The surface this binder covers on a bacterial DUF2750 domain-containing protein combines short strands, loops bearing acidic and aromatic residues, and a helical face where lysines lie beside nonpolar side chains. The binder, a 66-residue miniprotein, meets it with two strands, a helix and several loops.

Target sequence: MHQKKIENLLKMSGKERFLYFVRKVADFEEVWGLFADGWAMTADNEGRKAIPFWPEKDFSNLCAEGAWKNYNSKQIKLDKFMSKWLPGMEKDGVLVAIFPTPKNKGVIIQPKELSASLEEEIEQYE

Starting binder sequence: SDEAALERIAARARARGRPARVPPLNDDTASFFGPGLRREELSEEERARLRELRERYPFFQVVFAL

Co-folded model of the target and the binder:
């Protein structure tokens, strides 16, 4: 990944990263997580469980450090993410942490809110 | 049984004061097992058993907290 792309990422606000995520995921139909025999999980400030996701492999790789240094990027296809993952996360009370960086926590939202944003964006490509 | 294997792992977490629940294995949406232990706290046998369960149950997912 190019140095300038990393620098631009680190300047983005959480809102900008959320919008980038939704656009890229709807366009490329790929979602990335970190995986090592299981998926990496984080928490919000209140201790609520959240699974982090990234729009691109390289961005997830940037976060494979510290406690996650032995994790590897793993793709989830968008159709499975929307039909199985987000509904299952909603049922299990697991939040979504969108696009963390090494310096910033991801935007933490409910799975149904992310699903609505992705559905709206996907309609642009039909 | 597969549920008993998951319960044994969850019980280790509970013995350490960490919450852990065994999710349904035959669900139509993703279900998430957090064993309440870090990946490195599981034995190789436990990780192998979780791999078998992920292969056997297509919507069963494992998650590890920090």
């Amino acid at each position: 990944m190019h140095q300038k792309k990393i620098e631009n990422l680190l300047k983005m606000s959480g809102k900008e990263r959320f919008l980038y995520f939704v656009r890229k995921v709807a366009d490329f139909e790929e979602v990335w997580g970190l995986f090592a025999d299981g998926w990496a999980m984080t928490a919000d400030n209140e201790g609520r469980k959240a699974i982090p996701f990234w729009p691109e492999k390289d961005f997830s790789n940037l976060c494979a450090e510290g406690a996650w240094k032995n994790y590897n990027s793993k793709q989830i296809k968008l159709d499975k993410f929307m039909s199985k993952w987000l509904p299952g996360m909603e049922k299990d009370g697991v939040l979504v942490a969108i696009f963390p960086t090494p310096k910033n926590k991801g935007v933490i939202i409910q799975p149904k809110e992310l699903s609505a944003s992705l559905e709206e964006e996907i309609e642009q490509y039909e | 049984s597969d549920e008993a294997a998951l319960e044994r792992i969850a019980a280790r977490a509970r013995a350490r004061g960490r919450p852990a629940r065994v999710p349904p294995l035959n669900d139509d949406t993703a279900s998430f097992f957090g064993p309440g232990l870090r990946r490195e706290e599981l034995s190789e046998e436990e990780r192998a058993r979780l791999r078998e369960l992920r292969e056997r149950y297509p919507f069963f997912q494992v998650v590890f907290a920090l």

All structures and mutation effects described here are inferred from computational predictions, not measured.

## Candidate 1

The predicted interaction between the target and the G34N/R39L/F59D variant benefits. Binder Asn34 gains contact with target Met41, and binder Asp59 adds a salt bridge to target Lys84, which phenylalanine could only lie against. Binder Leu39 keeps touching target Ala36 but gives up arginine's hydrogen bond there and its salt bridge to target Asp37, which now pairs with binder Arg54. Better charge matching may contribute, though no mutation is tested alone. This becomes the parent sequence.

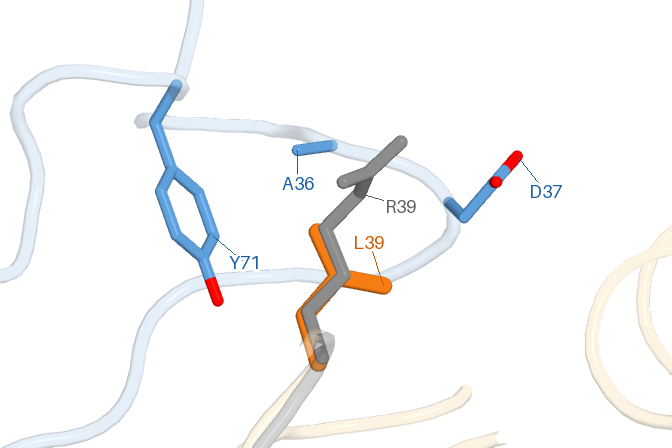
R39L beside target Ala36, Asp37 and Tyr71, with the old side chain gray, the new one orange and target residues blue. The close-ups each come from a single predicted structure, whose polar contacts are dashed; only those that persist from model to model count as bonds in the text.

## Candidate 2

For D27Q/R54K/F64Q, the computed verdict is a greatly impaired binder. No reliable pose emerges. In the parent sequence, Arg54 and Phe64 both meet target Asp37, so shortening one and stripping the other's ring may loosen the hold on that loop.

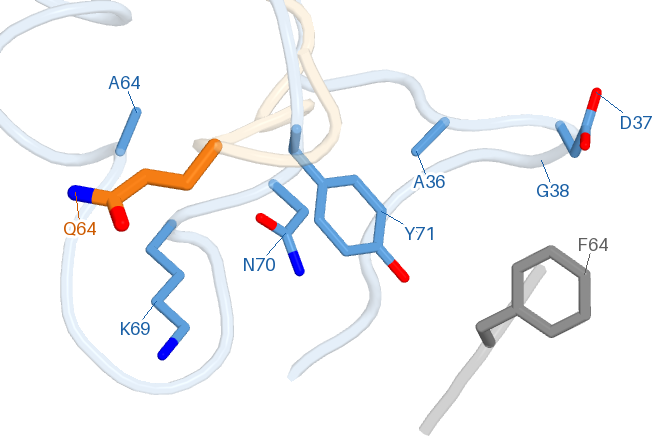
F64Q, overlaid on the parent pose, near target Asp37, Gly38 and Tyr71.

## Candidate 3

If D27L/A30H/Q61Y is applied, predicted binding falls sharply. Binder His30 adds contacts with target Lys80 and Trp85, but binder Tyr61 lacks glutamine's hydrogen bond to target Trp39, and salt bridges to target Lys91 and Asp92 disappear. Two new rings beside target Trp85 may fit poorly despite touching it.

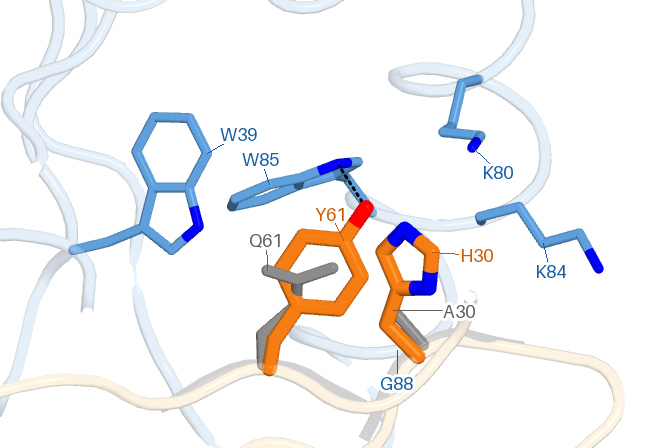
A30H and Q61Y with target Trp39, Lys80, Lys84 and Trp85.

## Candidate 4

The modelled interaction with the A30E/N34W/V62M variant suffers badly. The binder cannot be placed with confidence. All three side chains grow, which might disturb the backbone hydrogen bonds from binder Ala30 and Val62 to target Lys84 and Trp39, respectively.

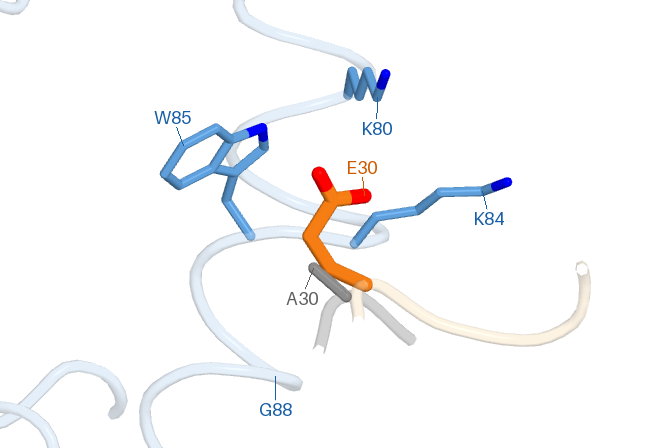
A30E beside target Lys80, Lys84 and Trp85.

## Candidate 5

D28E/F32R/D59Q is predicted to be a much poorer binder. Its position is uncertain. The parent's Phe32 nestles among target Ile51, Trp85, Gly88 and Met89, a nonpolar pocket probably ill suited to arginine. Binder Gln59 also lacks the charge that paired with target Lys84.

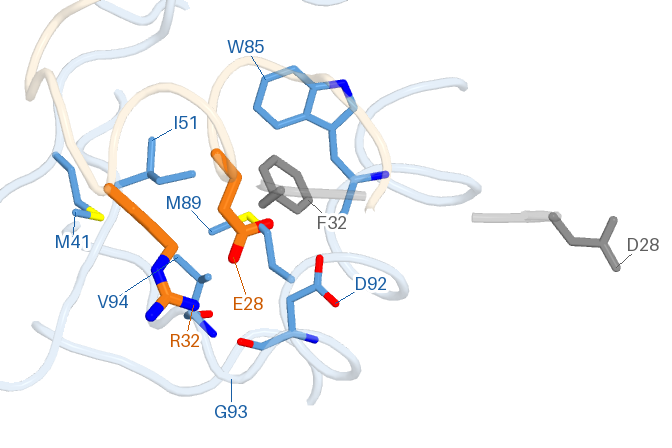
F32R and D28E, overlaid on the parent pose, with target Ile51, Trp85, Met89 and Asp92.

## Candidate 6

With F32H/R51K/R54E, binding is expected to drop steeply. Binder His32 keeps most pocket contacts and adds a hydrogen bond to target Asp92. However, the pose shifts: binder Lys51 disengages, Glu54 only grazes target Phe35 and Asp37, and binder Leu39 leaves target Ala36. Repulsion between the new glutamate and target Asp37 plausibly contributes.

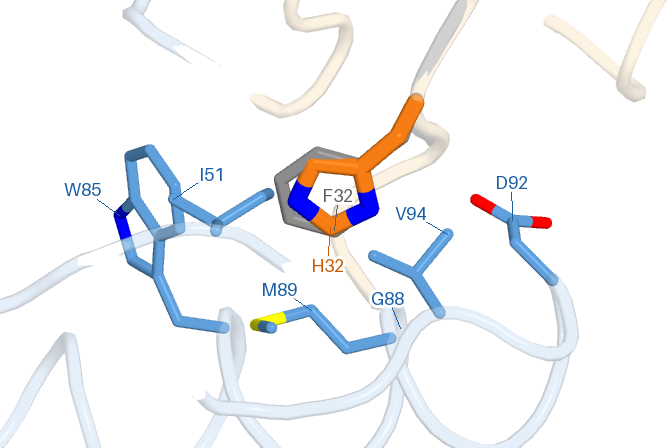
F32H among target Ile51, Trp85, Met89 and Asp92.

## Candidate 7

The computed interaction with the R21K/R54Y/A65M variant deteriorates greatly. There is no dependable pose to inspect. The parent's Arg21 and Arg54 pair with target Asp92 and Asp37; lysine preserves the first charge, but tyrosine removes the second, a possible cause.

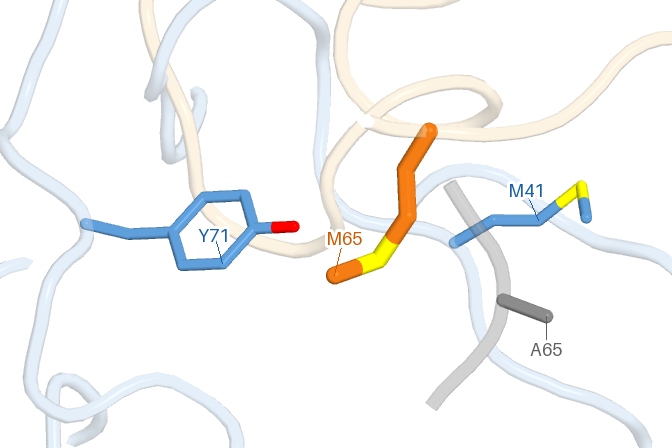
A65M, overlaid on the parent pose, near target Met41 and Tyr71.

## Candidate 8

For T29E/A30P/D59G, the prediction is a severely weakened binder. Binder Pro30 has no amide hydrogen to donate, and the backbone hydrogen bond to target Lys84 vanishes. Binder Gly59 abandons the same lysine. Binder Glu29 gains a salt bridge to target Lys91, but binder Asp27 and Arg21 lose theirs.

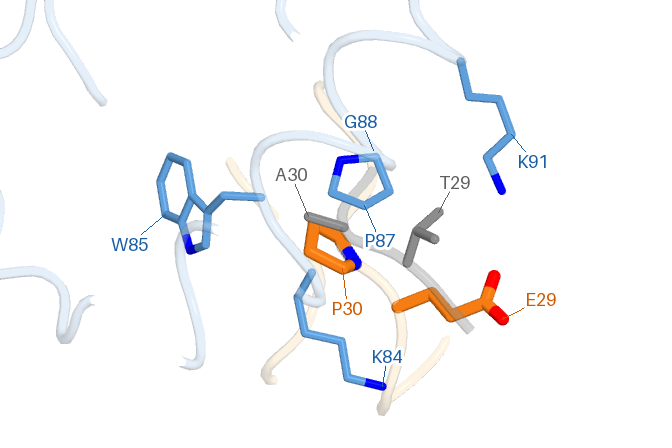
A30P and T29E with target Lys84, Pro87 and Lys91.

## Candidate 9

Applying D27A/F32M/R54P sends predicted binding far down. No convincing complex forms. Proline removes a partner of target Asp37 and may distort the binder's second helix, while flexible methionine may fill the pocket less well than a flat ring.

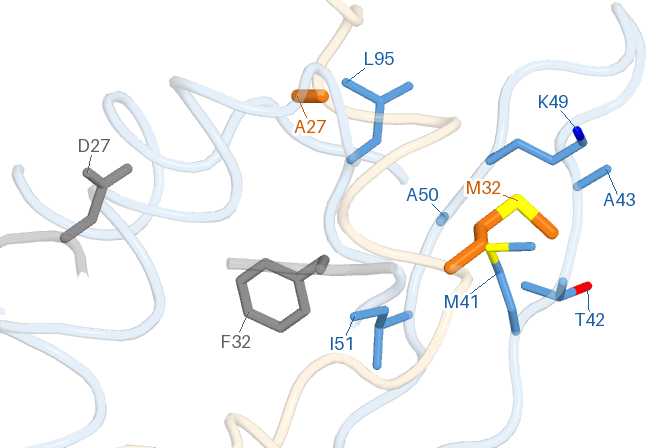
F32M and D27A, overlaid on the parent pose, with target Met41, Lys49 and Ile51.

## Candidate 10

The predicted interaction with the D28W/R47N/D59Y variant suffers heavily. Its geometry is unresolved, but neutral replacements cannot reproduce the salt bridges from binder Arg47 to target Asp37 and from binder Asp59 to target Lys84.

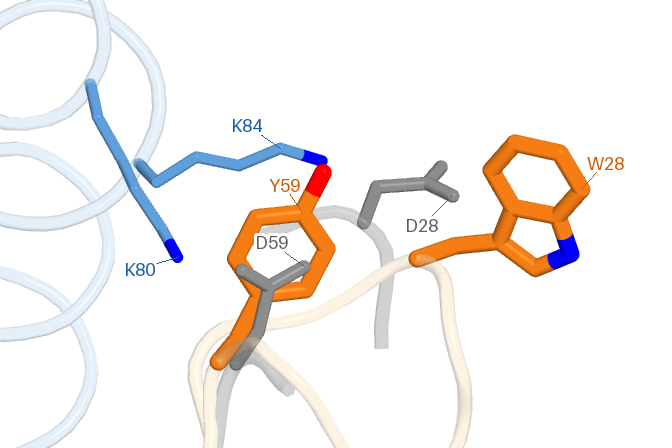
D59Y and D28W, overlaid on the parent pose, near target Lys80 and Lys84.

## Candidate 11

The modelled verdict on T29S/A30M/V63L is a far weaker binder. Without a trustworthy pose, contacts cannot explain it. Extra bulk may be unwelcome at binder position 30, against the target helix, or at 63, against target Met41 and Ile51.

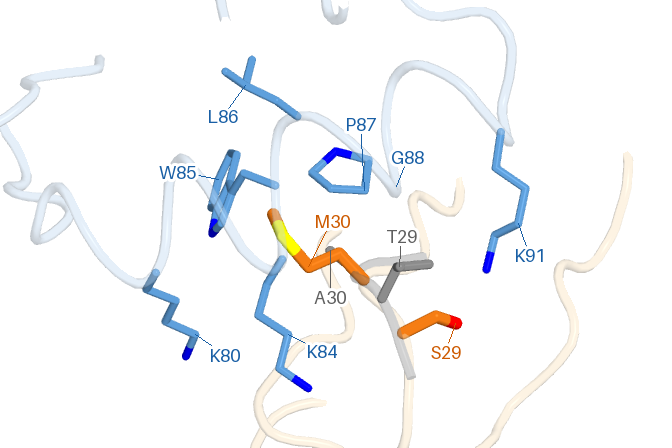
A30M and T29S, overlaid on the parent pose, beside target Lys84, Trp85 and Pro87.

## Candidate 12

If A4E/A5F/D27P is applied, predicted binding goes up. None of the new residues steadily touches the target. Target Lys91 loses its salt bridge with binder Asp27 and its hydrogen bond with binder Thr29, while binder Thr29 and Ala30 settle against target Lys84. Proline may stiffen the loop in a favorable shape, although the two mutations in the binder's first helix could also matter. This becomes the parent sequence.

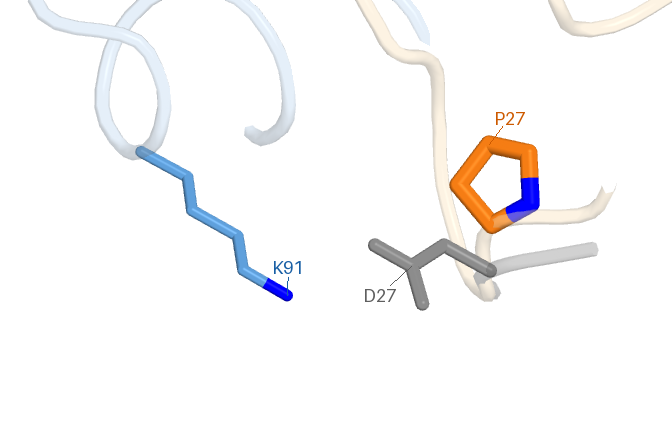
D27P with target Lys91.

## Candidate 13

The computed interaction with the R47H/R51H/V-for-arginine variant R54V suffers. Binder His47 hydrogen-bonds to target Asp37, but binder His51 and Val54 lose steady contact. Trading the arginine salt bridges for a hydrogen bond probably leaves that carboxylate less well matched.

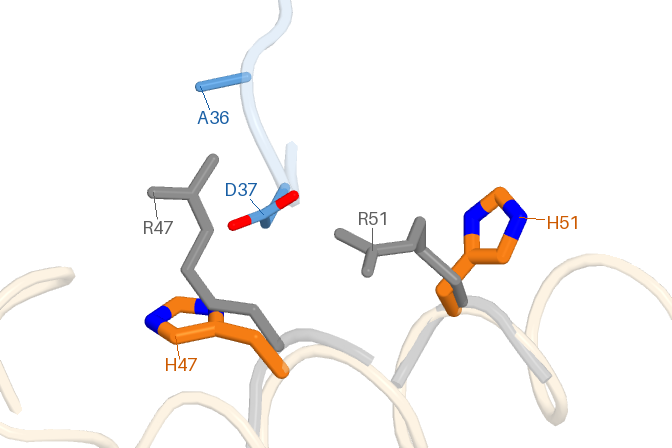
R47H and R51H near target Ala36 and Asp37.

## Candidate 14

S31T/L39G/V62A yields, in prediction, a greatly impaired binder. Its placement is doubtful. Glycine removes the leucine that rested on target Ala36 and Tyr71, and alanine, a poorer strand former than valine, may weaken backbone pairing with target Trp39.

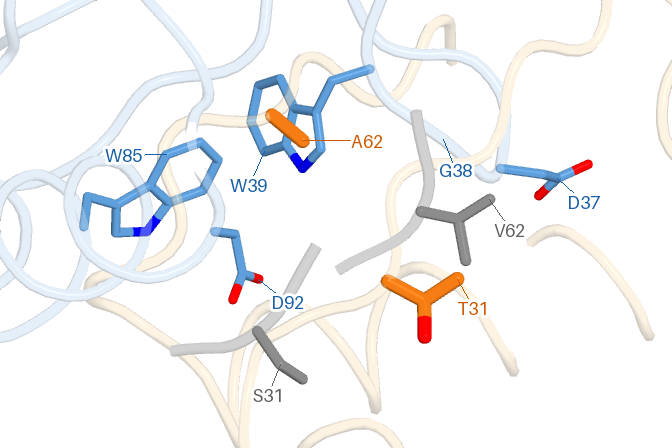
V62A and S31T, overlaid on the parent pose, with target Gly38, Trp39 and Asp92.

## Candidate 15

With N34Y/D59G/Q61P, expected binding declines sharply. Binder Tyr34 extends to target Asp92 and Val94, but binder Gly59 forfeits the salt bridge to target Lys84, and binder Pro61 the hydrogen bond to target Trp39. Binder Thr29 also leaves the target helix, and binder Phe32 loses target Ile51. These losses apparently outweigh the gain.

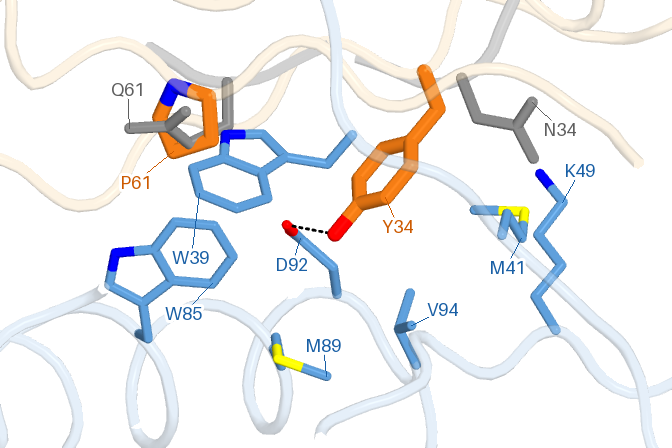
N34Y and Q61P with target Trp39, Met41, Trp85 and Asp92.

## Candidate 16

The modelled interaction with the F32L/R54G/F64Y variant suffers greatly. Binder Leu32 reaches target Val94 but no longer Trp85 or Gly88, and binder Gly54 releases target Phe35 and Asp37. Binder Tyr64 keeps its backbone hydrogen bonds but loses target Tyr71. An underfilled pocket and the missing arginine are both plausible causes.

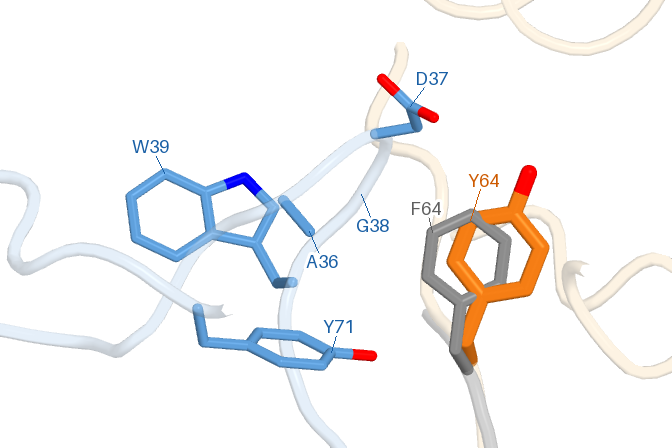
F64Y beside target Asp37, Gly38, Trp39 and Tyr71.

## What the predictions favor

The best design is candidate 12, carrying A4E, A5F, D27P, G34N, R39L and F59D. It is predicted to bind far better than the starting sequence, with a confidently modelled interface.

Final binder sequence: SDEEFLERIAARARARGRPARVPPLNPDTASFFNPGLRLEELSEEERARLRELRERYPDFQVVFAL

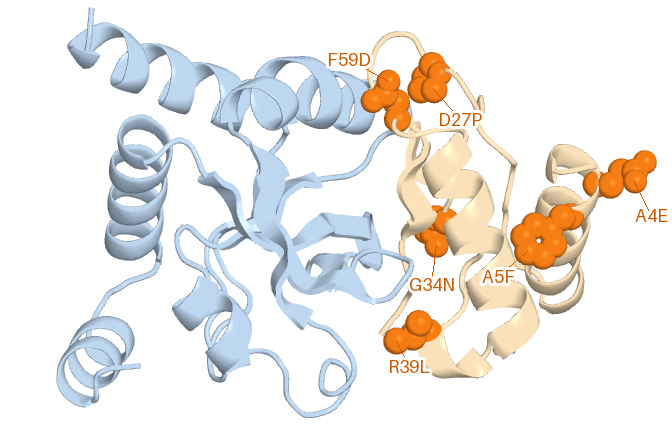
The final complex, with the target pale blue, the binder pale orange and side chains that differ from the start as orange spheres.

Because mutations come in groups, preferences at single positions remain inferences. The predictions favor a nonpolar center: binder Phe32 in the pocket of target Ile51, Trp85, Gly88 and Met89, with binder Val63 alongside. Binder Val62 and Phe64 pair their backbones with the target loop at Trp39 and Met41, supported by a hydrogen-bonding glutamine at binder position 61.

Around this center, they favor complementary charges: binder arginines at 47, 51 and 54 around target Asp37, and aspartate at binder position 59 facing target Lys84. A small alanine suits binder position 30, and leucine at 39 covers target Ala36 and Tyr71. Polar contacts with target Lys91 appear dispensable. The changes to avoid are replacing binder Phe32, enlarging Ala30, removing the charges that face target Asp37 and Lys84, and putting proline in the binder's contacting helix or strand.